# Side-chain changes in a minibinder against a Flavobacterium MmpS family protein

A surface of β-strands rich in glycine, alanine and threonine gives a binder few large side chains to grip. A helix lying across it has to fit against small nonpolar groups while accommodating hydroxyls, exposed backbone and scattered charges. This was the problem posed by the target, an MmpS family membrane protein from Flavobacterium, to a 93-residue minibinder.

Target sequence: MKNPFVYLLIAFMALTSCSSDDDKGSTGSREIKYEITGNYSGAKIDVTYTENGGATTAEATKLPWTKTFTAAADTHGAGFSAGAGDAKPGEKITLSIYQGGKLKKSQEATATSDGMLIANVTTTF

Starting binder sequence: DLEEYIKRLEELLKQVEGNEEKQRQALELIEEIIAEAMMSEDTRPDARKVRKKYEEYLANPSIPALKELIRSAVTLVQLMIVFAQLRARLGIN

Predicted starting complex, target first:
């Protein structure tokens, strides 16, 4: 029976920029924060995020939007996504994941000419 | 390819008004997405929510309802992408 820890080691070797991220390895804090910032001007952003297994949805009607949780001892990753269809072309949002107040991963997205803003970001710890 | 689902849904969202063939294509694509999401424990609960919206649309069709359904399908695909990325980063299949 395979052990997830073995796959983590292989992922380090196989993944280039993602596995070289200095925010992997040991950490003291179990506090995780998701954040969306930017100049989106529409009615709402549909947000989906992980929280100790499973996923939860939310609506971000104002920016900045944040969500925090305490990662359980057996939680080793976190991720979230954002989507909107009523953005003005060229509007930008930034999705960020913090651990213990330290930025772990960030991704910017720009609205398409059709007004679609779609982004997702994941990290491990 | 999950990114291809997003592109196809985005194109359909702008094309369904006044175009019955595009409306049919959107429903077929959403069925395909629901079926794929149902295969995983991680996305199955959200796939069921989209399936419920799909059934509600069939019972009372309208263009605003179809656009809302398409956006719900985009959200489901985004969740599928998040879990696929987490599995890859953690080395789990």
């Amino acid at each position: 029976m395979k052990n997830p820890f073995v796959y983590l080691l292989i992922a380090f070797m196989a993944l280039t920029s993602c596995s070289s991220d200095d925010d992997k390895g040991s950490t003291g804090s179990r506090e995780i924060k998701y954040e969306i910032t930017g100049n989106y001007s529409g009615a709402k952003i549909d947000v989906t995020y992980t929280e100790n297994g499973g996923a939860t949805t939310a609506e971000a009607t104002k920016l900045p939007w944040t969500k925090t949780f305490t990662a359980a001892a057996d939680t080793h990753g976190a991720g979230f996504s954002a989507g909107a269809g009523d953005a003005k072309p060229g509007e930008k949002i930034t999705l960020s994941i913090y651990q213990g107040g330290k930025l772990k991963k960030s991704q910017e997205a720009t609205a398409t000419s059709d007004g679609m803003l779609i982004a997702n970001v994941t990290t491990t710890f | 390819d999950l990114e291809e689902y997003i592109k196809r849904l985005e194109e359909l969202l702008k094309q369904v008004e006044g175009n019955e063939e595009k409306q049919r294509q959107a429903l077929e694509l959403i069925e395909e997405i629901i079926a794929e999401a149902m295969m995983s424990e991680d996305t199955r609960p959200d796939a069921r929510k989209v399936r419920k919206k799909y059934e509600e649309y069939l019972a009372n069709p309208s263009i605003p309802a179809l656009k809302e359904l398409i956006r719900s399908a985009v959200t489901l695909v985004q969740l599928m992408i998040v879990f696929a990325q987490l599995r890859a980063r953690l080395g789990i299949n």

The structures and shifts in binding described here were predicted by computation, and none was observed experimentally. Each mutant was made from the best design up to that point, called the baseline, and compared with it.

In the starting complex, binder helix 4 lay across the target's strands, with contacts running from Gln78 to Leu90. Helix 1 met the target near its Asp114 and Met116.

## The C-terminal end of helix 4

Ala88Trp left predicted binding essentially unchanged. Neither alanine nor tryptophan kept a steady contact with the target, so the large ring apparently added nothing to the interface. Ala88 was retained.

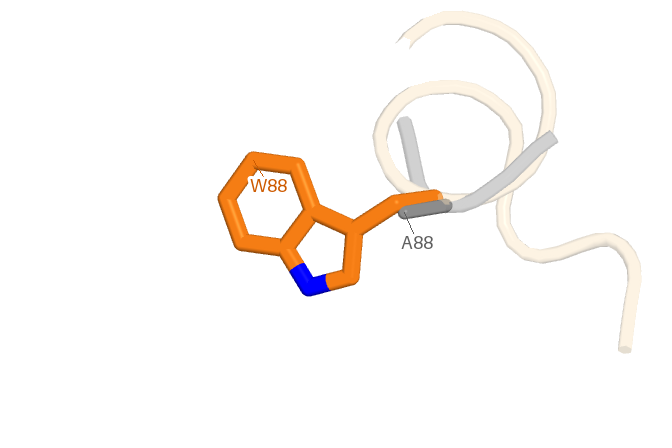
Ala88Trp, with the old side chain in gray and the new one in orange; target residues, blue in other close-ups, are too distant to be drawn. Here and below, any dashes link polar atoms that lie close in one sampled model; some don't hold up in repeat predictions, and the text doesn't count them.

Arg89Leu was predicted to boost binding. The arginine had hydrogen-bonded to target Thr122 and rested against Thr124, but it also brought a positive charge close to the target's Lys105. Leucine kept the Thr124 contact, and elsewhere binder Val74 met target Met116. Relief of the charge repulsion plausibly outweighed the lost hydrogen bond. This mutant became the baseline.

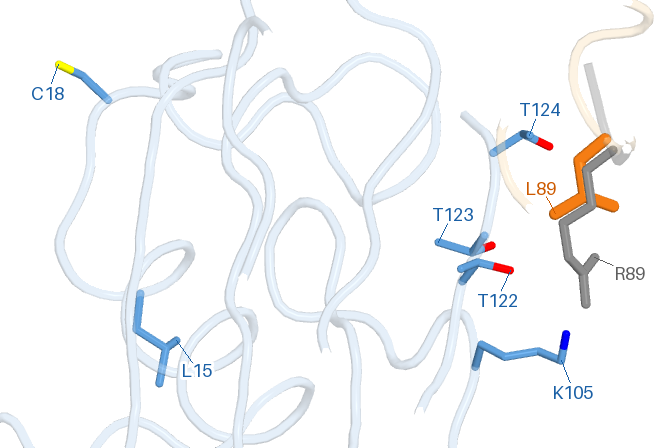
Arg89Leu, with target residues including Lys105, Thr122, Thr123 and Thr124.

With Arg71Asn and Leu90Val together, predicted affinity was lower. Arg71 had leaned on target Gly85, whereas asparagine only grazed Gly85 and Met116. Valine still reached the target's His76 and Thr124, as leucine had. Binder Glu10 gained a contact with target Met116, while binder Lys14 lost its salt bridge to target Asp114. The decline could not be assigned to either change alone, and both were dropped.

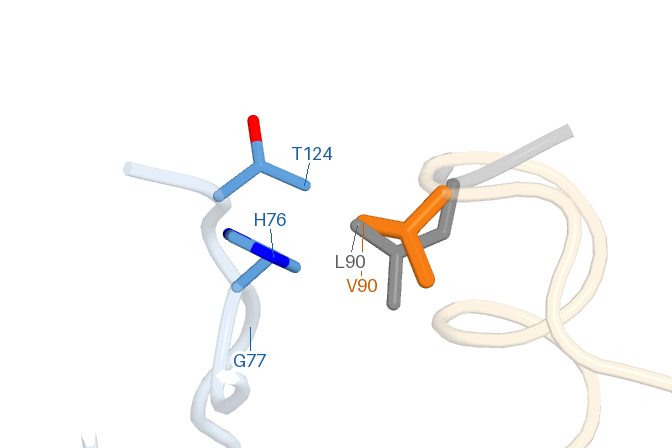
Leu90Val beside target His76, Gly77 and Thr124.

## Helix 1 near target Met116 and Ile118

Computed binding stayed about level with Ile6Val. Both side chains only brushed target Ile118, which may explain why removing a methyl group mattered little. Elsewhere, binder Arg71 gained contact with target Met116, binder Gln78 lost a hydrogen bond to the backbone of target Ala119, and binder Phe83 parted from target Gly54. The baseline kept Ile6.

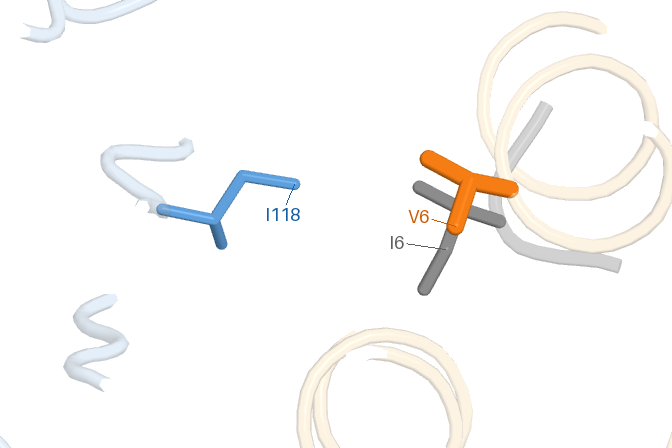
Ile6Val next to target Ile118.

Leu13Met made no appreciable difference to predicted affinity. Leucine had touched target Met116, but methionine found no lasting partner. Binder Glu10 came against Met116, and the salt bridge from binder Lys14 to target Asp114 disappeared, suggesting that this bridge was not essential. The change was not carried forward.

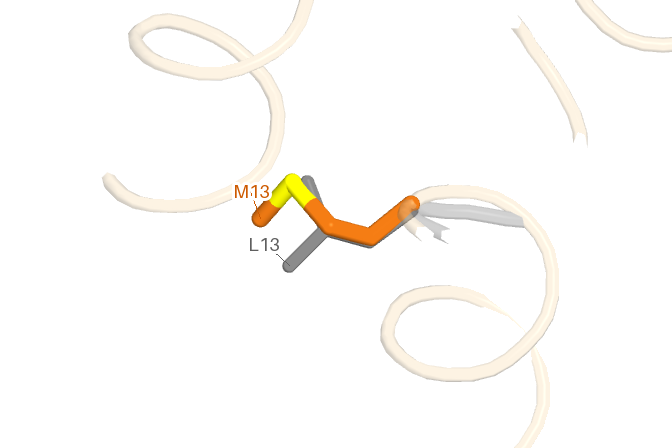
Leu13Met, with the old binder laid onto the new pose and no target residue near enough to be drawn.

## Helix 4 across the strands

The Leu90Tyr mutant was predicted to bind far worse and was discarded. Leucine had sat against target His76 and Thr124, but with tyrosine the binder could not be placed reliably, leaving no new contacts to interpret. A long, rigid ring with a polar tip may have been unable to fit that space.

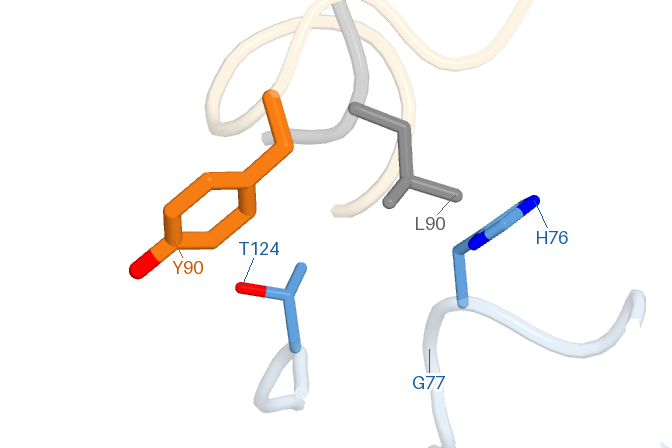
Leu90Tyr with target His76, Gly77 and Thr124.

Ile81His was predicted to diminish binding sharply, so isoleucine stayed. It had made only glancing contact with target Asn120, yet the mutant had no dependable binding arrangement. That contact did not explain so large an effect. A polar ring might have disturbed nonpolar packing at the interface or within the binder.

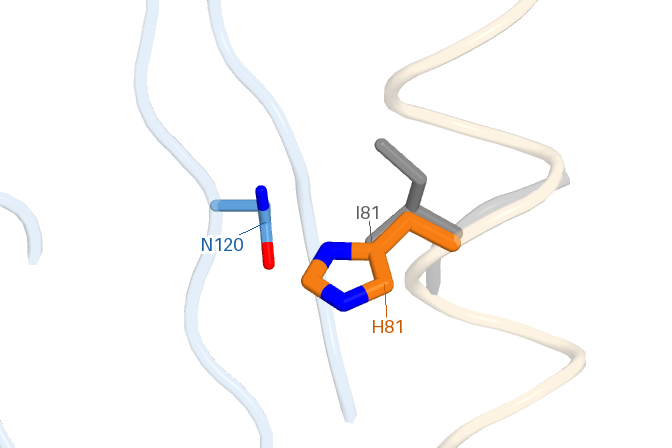
Ile81His near target Asn120.

Computed binding went down steeply with Leu89Phe. Leucine had rested on target Thr124, whereas the phenylalanine mutant gave no well-defined complex. Because the longer but flexible arginine had been accommodated here, the width and rigidity of the ring were likelier causes than its length. Leu89 remained.

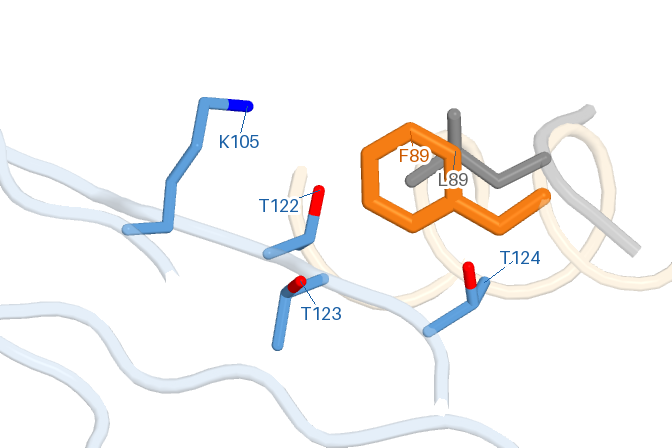
Leu89Phe laid onto the baseline pose, with target Lys105, Thr122, Thr123 and Thr124.

Predicted binding was weaker with Leu90Pro, which was also set aside. Proline did not maintain leucine's contacts with target His76 and Thr124, and binder Gln78 lost its hydrogen bond to the backbone of target Ala119. Lacking an amide hydrogen, proline may also have loosened the end of the helix. The penalty was smaller than for tyrosine, suggesting that vacating this site cost less than crowding it.

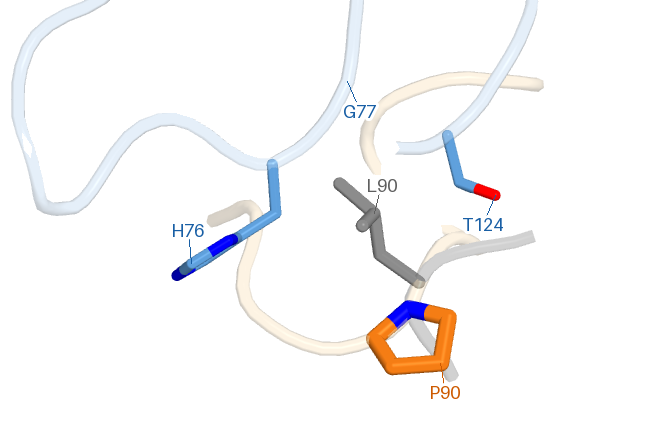
Leu90Pro alongside target His76, Gly77 and Thr124.

For Leu86Phe, predicted affinity was much lower. Leucine had fitted against target Gly77, Ala78 and Thr122, and no trustworthy placement emerged for the mutant. Glycine and alanine let a side chain approach the strand backbone, which probably had little room to yield to a ring. The change was rejected.

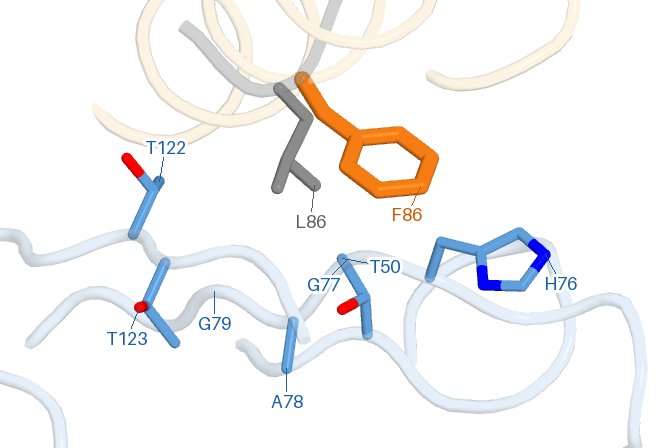
Leu86Phe laid onto the baseline pose, with target residues including Thr50, Gly77, Ala78 and Thr122.

Leu86Val, at the same position, was also predicted to bind far worse. Again the binder's position was too uncertain for contacts to be read. Valine is shorter and less favorable in a helix, so it may have failed to reach target Gly77 and Ala78. With both a larger and a smaller residue disfavored, the site appeared to need leucine's particular shape, and Leu86 was kept.

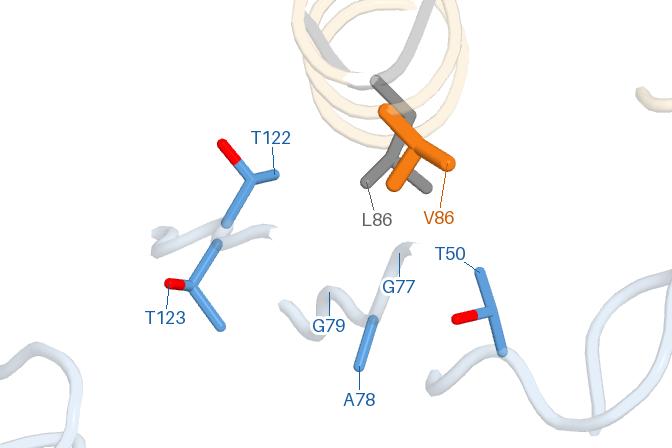
Leu86Val laid onto the baseline pose, with target residues including Gly77, Ala78, Gly79 and Thr122.

Leu79Gly was predicted to boost binding greatly. Leucine had lain against target Thr48 and Ala55, whereas glycine scarcely reached Thr48, and the binder shifted on the target. In helix 1, Glu3 and Ile6 now met target Ile118, and Glu3 hydrogen-bonded to target Asn120. In exchange, binder Leu13 left target Met116, and binder Lys14 lost its contact and salt bridge with target Asp114.

Glycine usually destabilizes a helix, so the gain suggested that leucine had propped the binder away from a better overall fit. This mutant became the baseline.

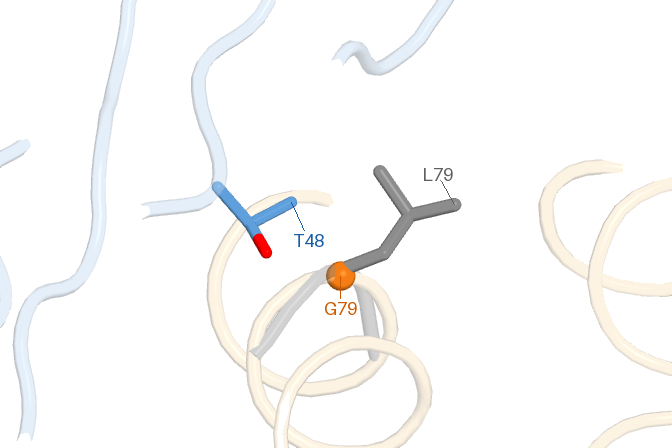
Leu79Gly beside target Thr48, with the old binder laid onto the new pose.

## The region around target Asp46

Predicted affinity was about the same with Thr75Arg. Arginine preserved threonine's contact with target Thr57 and the backbone hydrogen bond to target Thr48, and it added packing and a salt bridge with target Asp46. The cost of desolvating the charges and ordering a flexible side chain may have offset that pairing. Thr75 was retained.

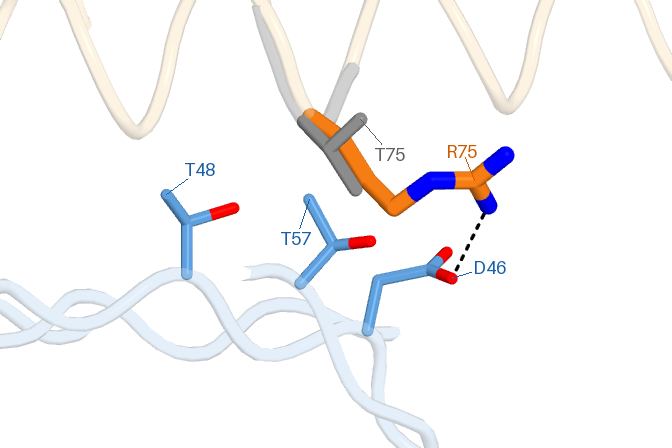
Thr75Arg with target Asp46, Thr48 and Thr57.

Computed binding went up when Lys7Arg was combined with Glu10Tyr. Lys7 had rested against target Met116 and Ile118, which arginine only skimmed. Glu10 had touched Met116 while holding a negative charge near the target's Asp46. Tyrosine instead hydrogen-bonded to Asp46 and to the backbone of target Gly83 and Ala84, and it lay against Gly83, Ala84, Gly85 and Met116.

Replacing a repelling charge with a neutral hydrogen-bonding ring offered the more obvious explanation, although neither change was tested alone. Both entered the baseline.

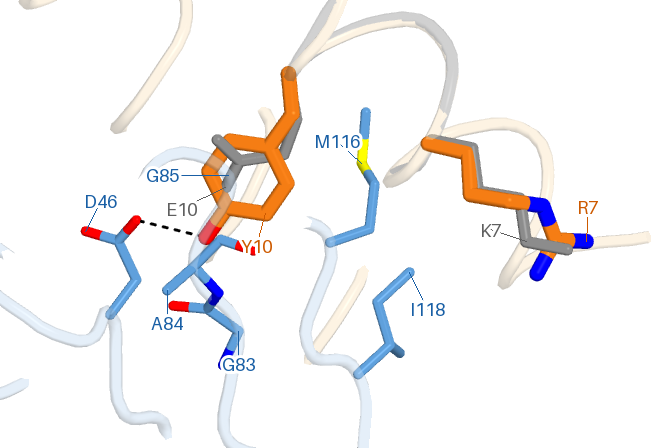
Glu10Tyr and Lys7Arg with target Asp46, Gly83, Ala84, Gly85, Met116 and Ile118.

Tyr10Ser together with Leu89Phe gave much weaker predicted binding, and neither was kept. In the baseline, Tyr10 had linked target Asp46 to the stretch around Gly83, while Leu89 had covered target Thr122, Thr123 and Thr124. The mutant could not be positioned with any certainty. Leu89Phe alone had already been very damaging in an earlier baseline and could have accounted for this result, so the cost of losing tyrosine remained unknown.

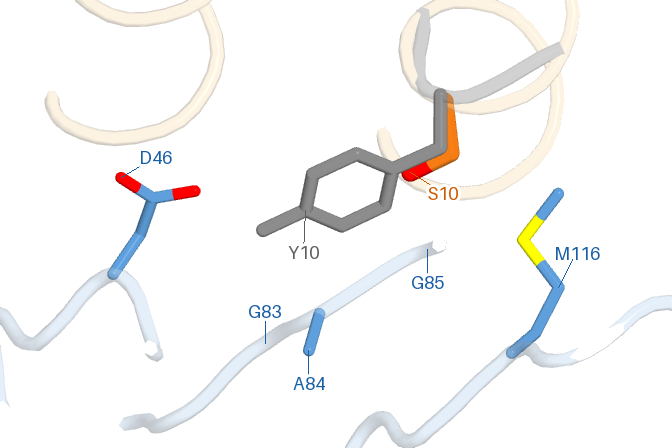
Tyr10Ser laid onto the baseline pose, with target Asp46, Gly83, Ala84, Gly85 and Met116.

## The patch at target Thr50, Gly54 and Ala55

Phe83Ile was predicted to bind about as well as the baseline. The ring had covered target Thr50, Gly54 and Ala55, while isoleucine made no persistent contact, and binder Gln85 lost its hydrogen bond to target Thr122. The contacts did not explain why these losses were tolerated. Phe83 stayed.

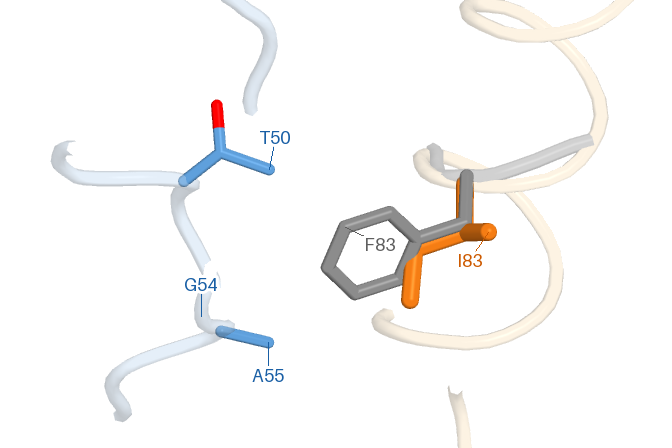
Phe83Ile with target Thr50, Gly54 and Ala55.

## The interface as a whole

The best design carried Lys7Arg, Glu10Tyr, Leu79Gly and Arg89Leu. Its predicted binding was far stronger than that of the starting binder, and its interface was modelled with confidence.

Final binder sequence: DLEEYIRRLYELLKQVEGNEEKQRQALELIEEIIAEAMMSEDTRPDARKVRKKYEEYLANPSIPALKELIRSAVTLVQGMIVFAQLRALLGIN

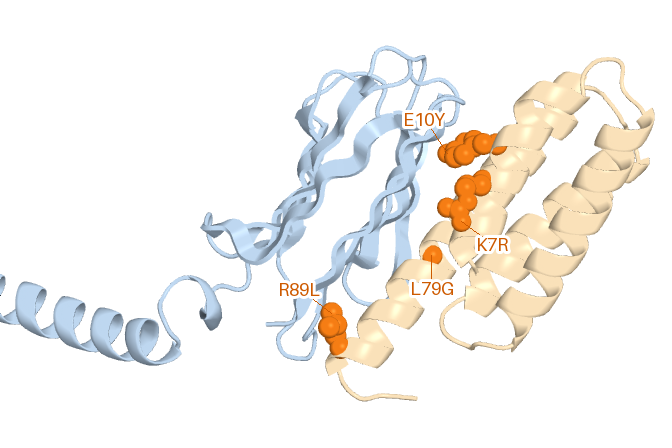
The final complex, with the target in pale blue, the binder in pale orange and the side chains that differ from the start as orange spheres.

The predictions favored a binder whose helix 4 presented closely fitting aliphatic side chains to the strands: Leu86 over target Gly77 and Ala78, Leu89 along target Thr122 to Thr124, Leu90 by target His76, and Ile81 by target Asn120. Binder Val82 and the hydrogen-bonding Gln78 and Gln85 also lined this face but were never varied. Glycine was strongly preferred to leucine at binder position 79. On helix 1, the favored combination was Arg7 with Tyr10, whose neutral ring could hydrogen-bond to target Asp46 and nearby backbone. Binder positions 6, 13, 75, 83 and 88 tolerated the changes tried.

The predictions argued against aromatic rings at binder positions 81, 86, 89 and 90, valine at 86 and proline at 90. They also suggested avoiding like charges near target Lys105 and Asp46. Overall, they favored side chains that let both helices settle against the target, even at the expense of a local contact.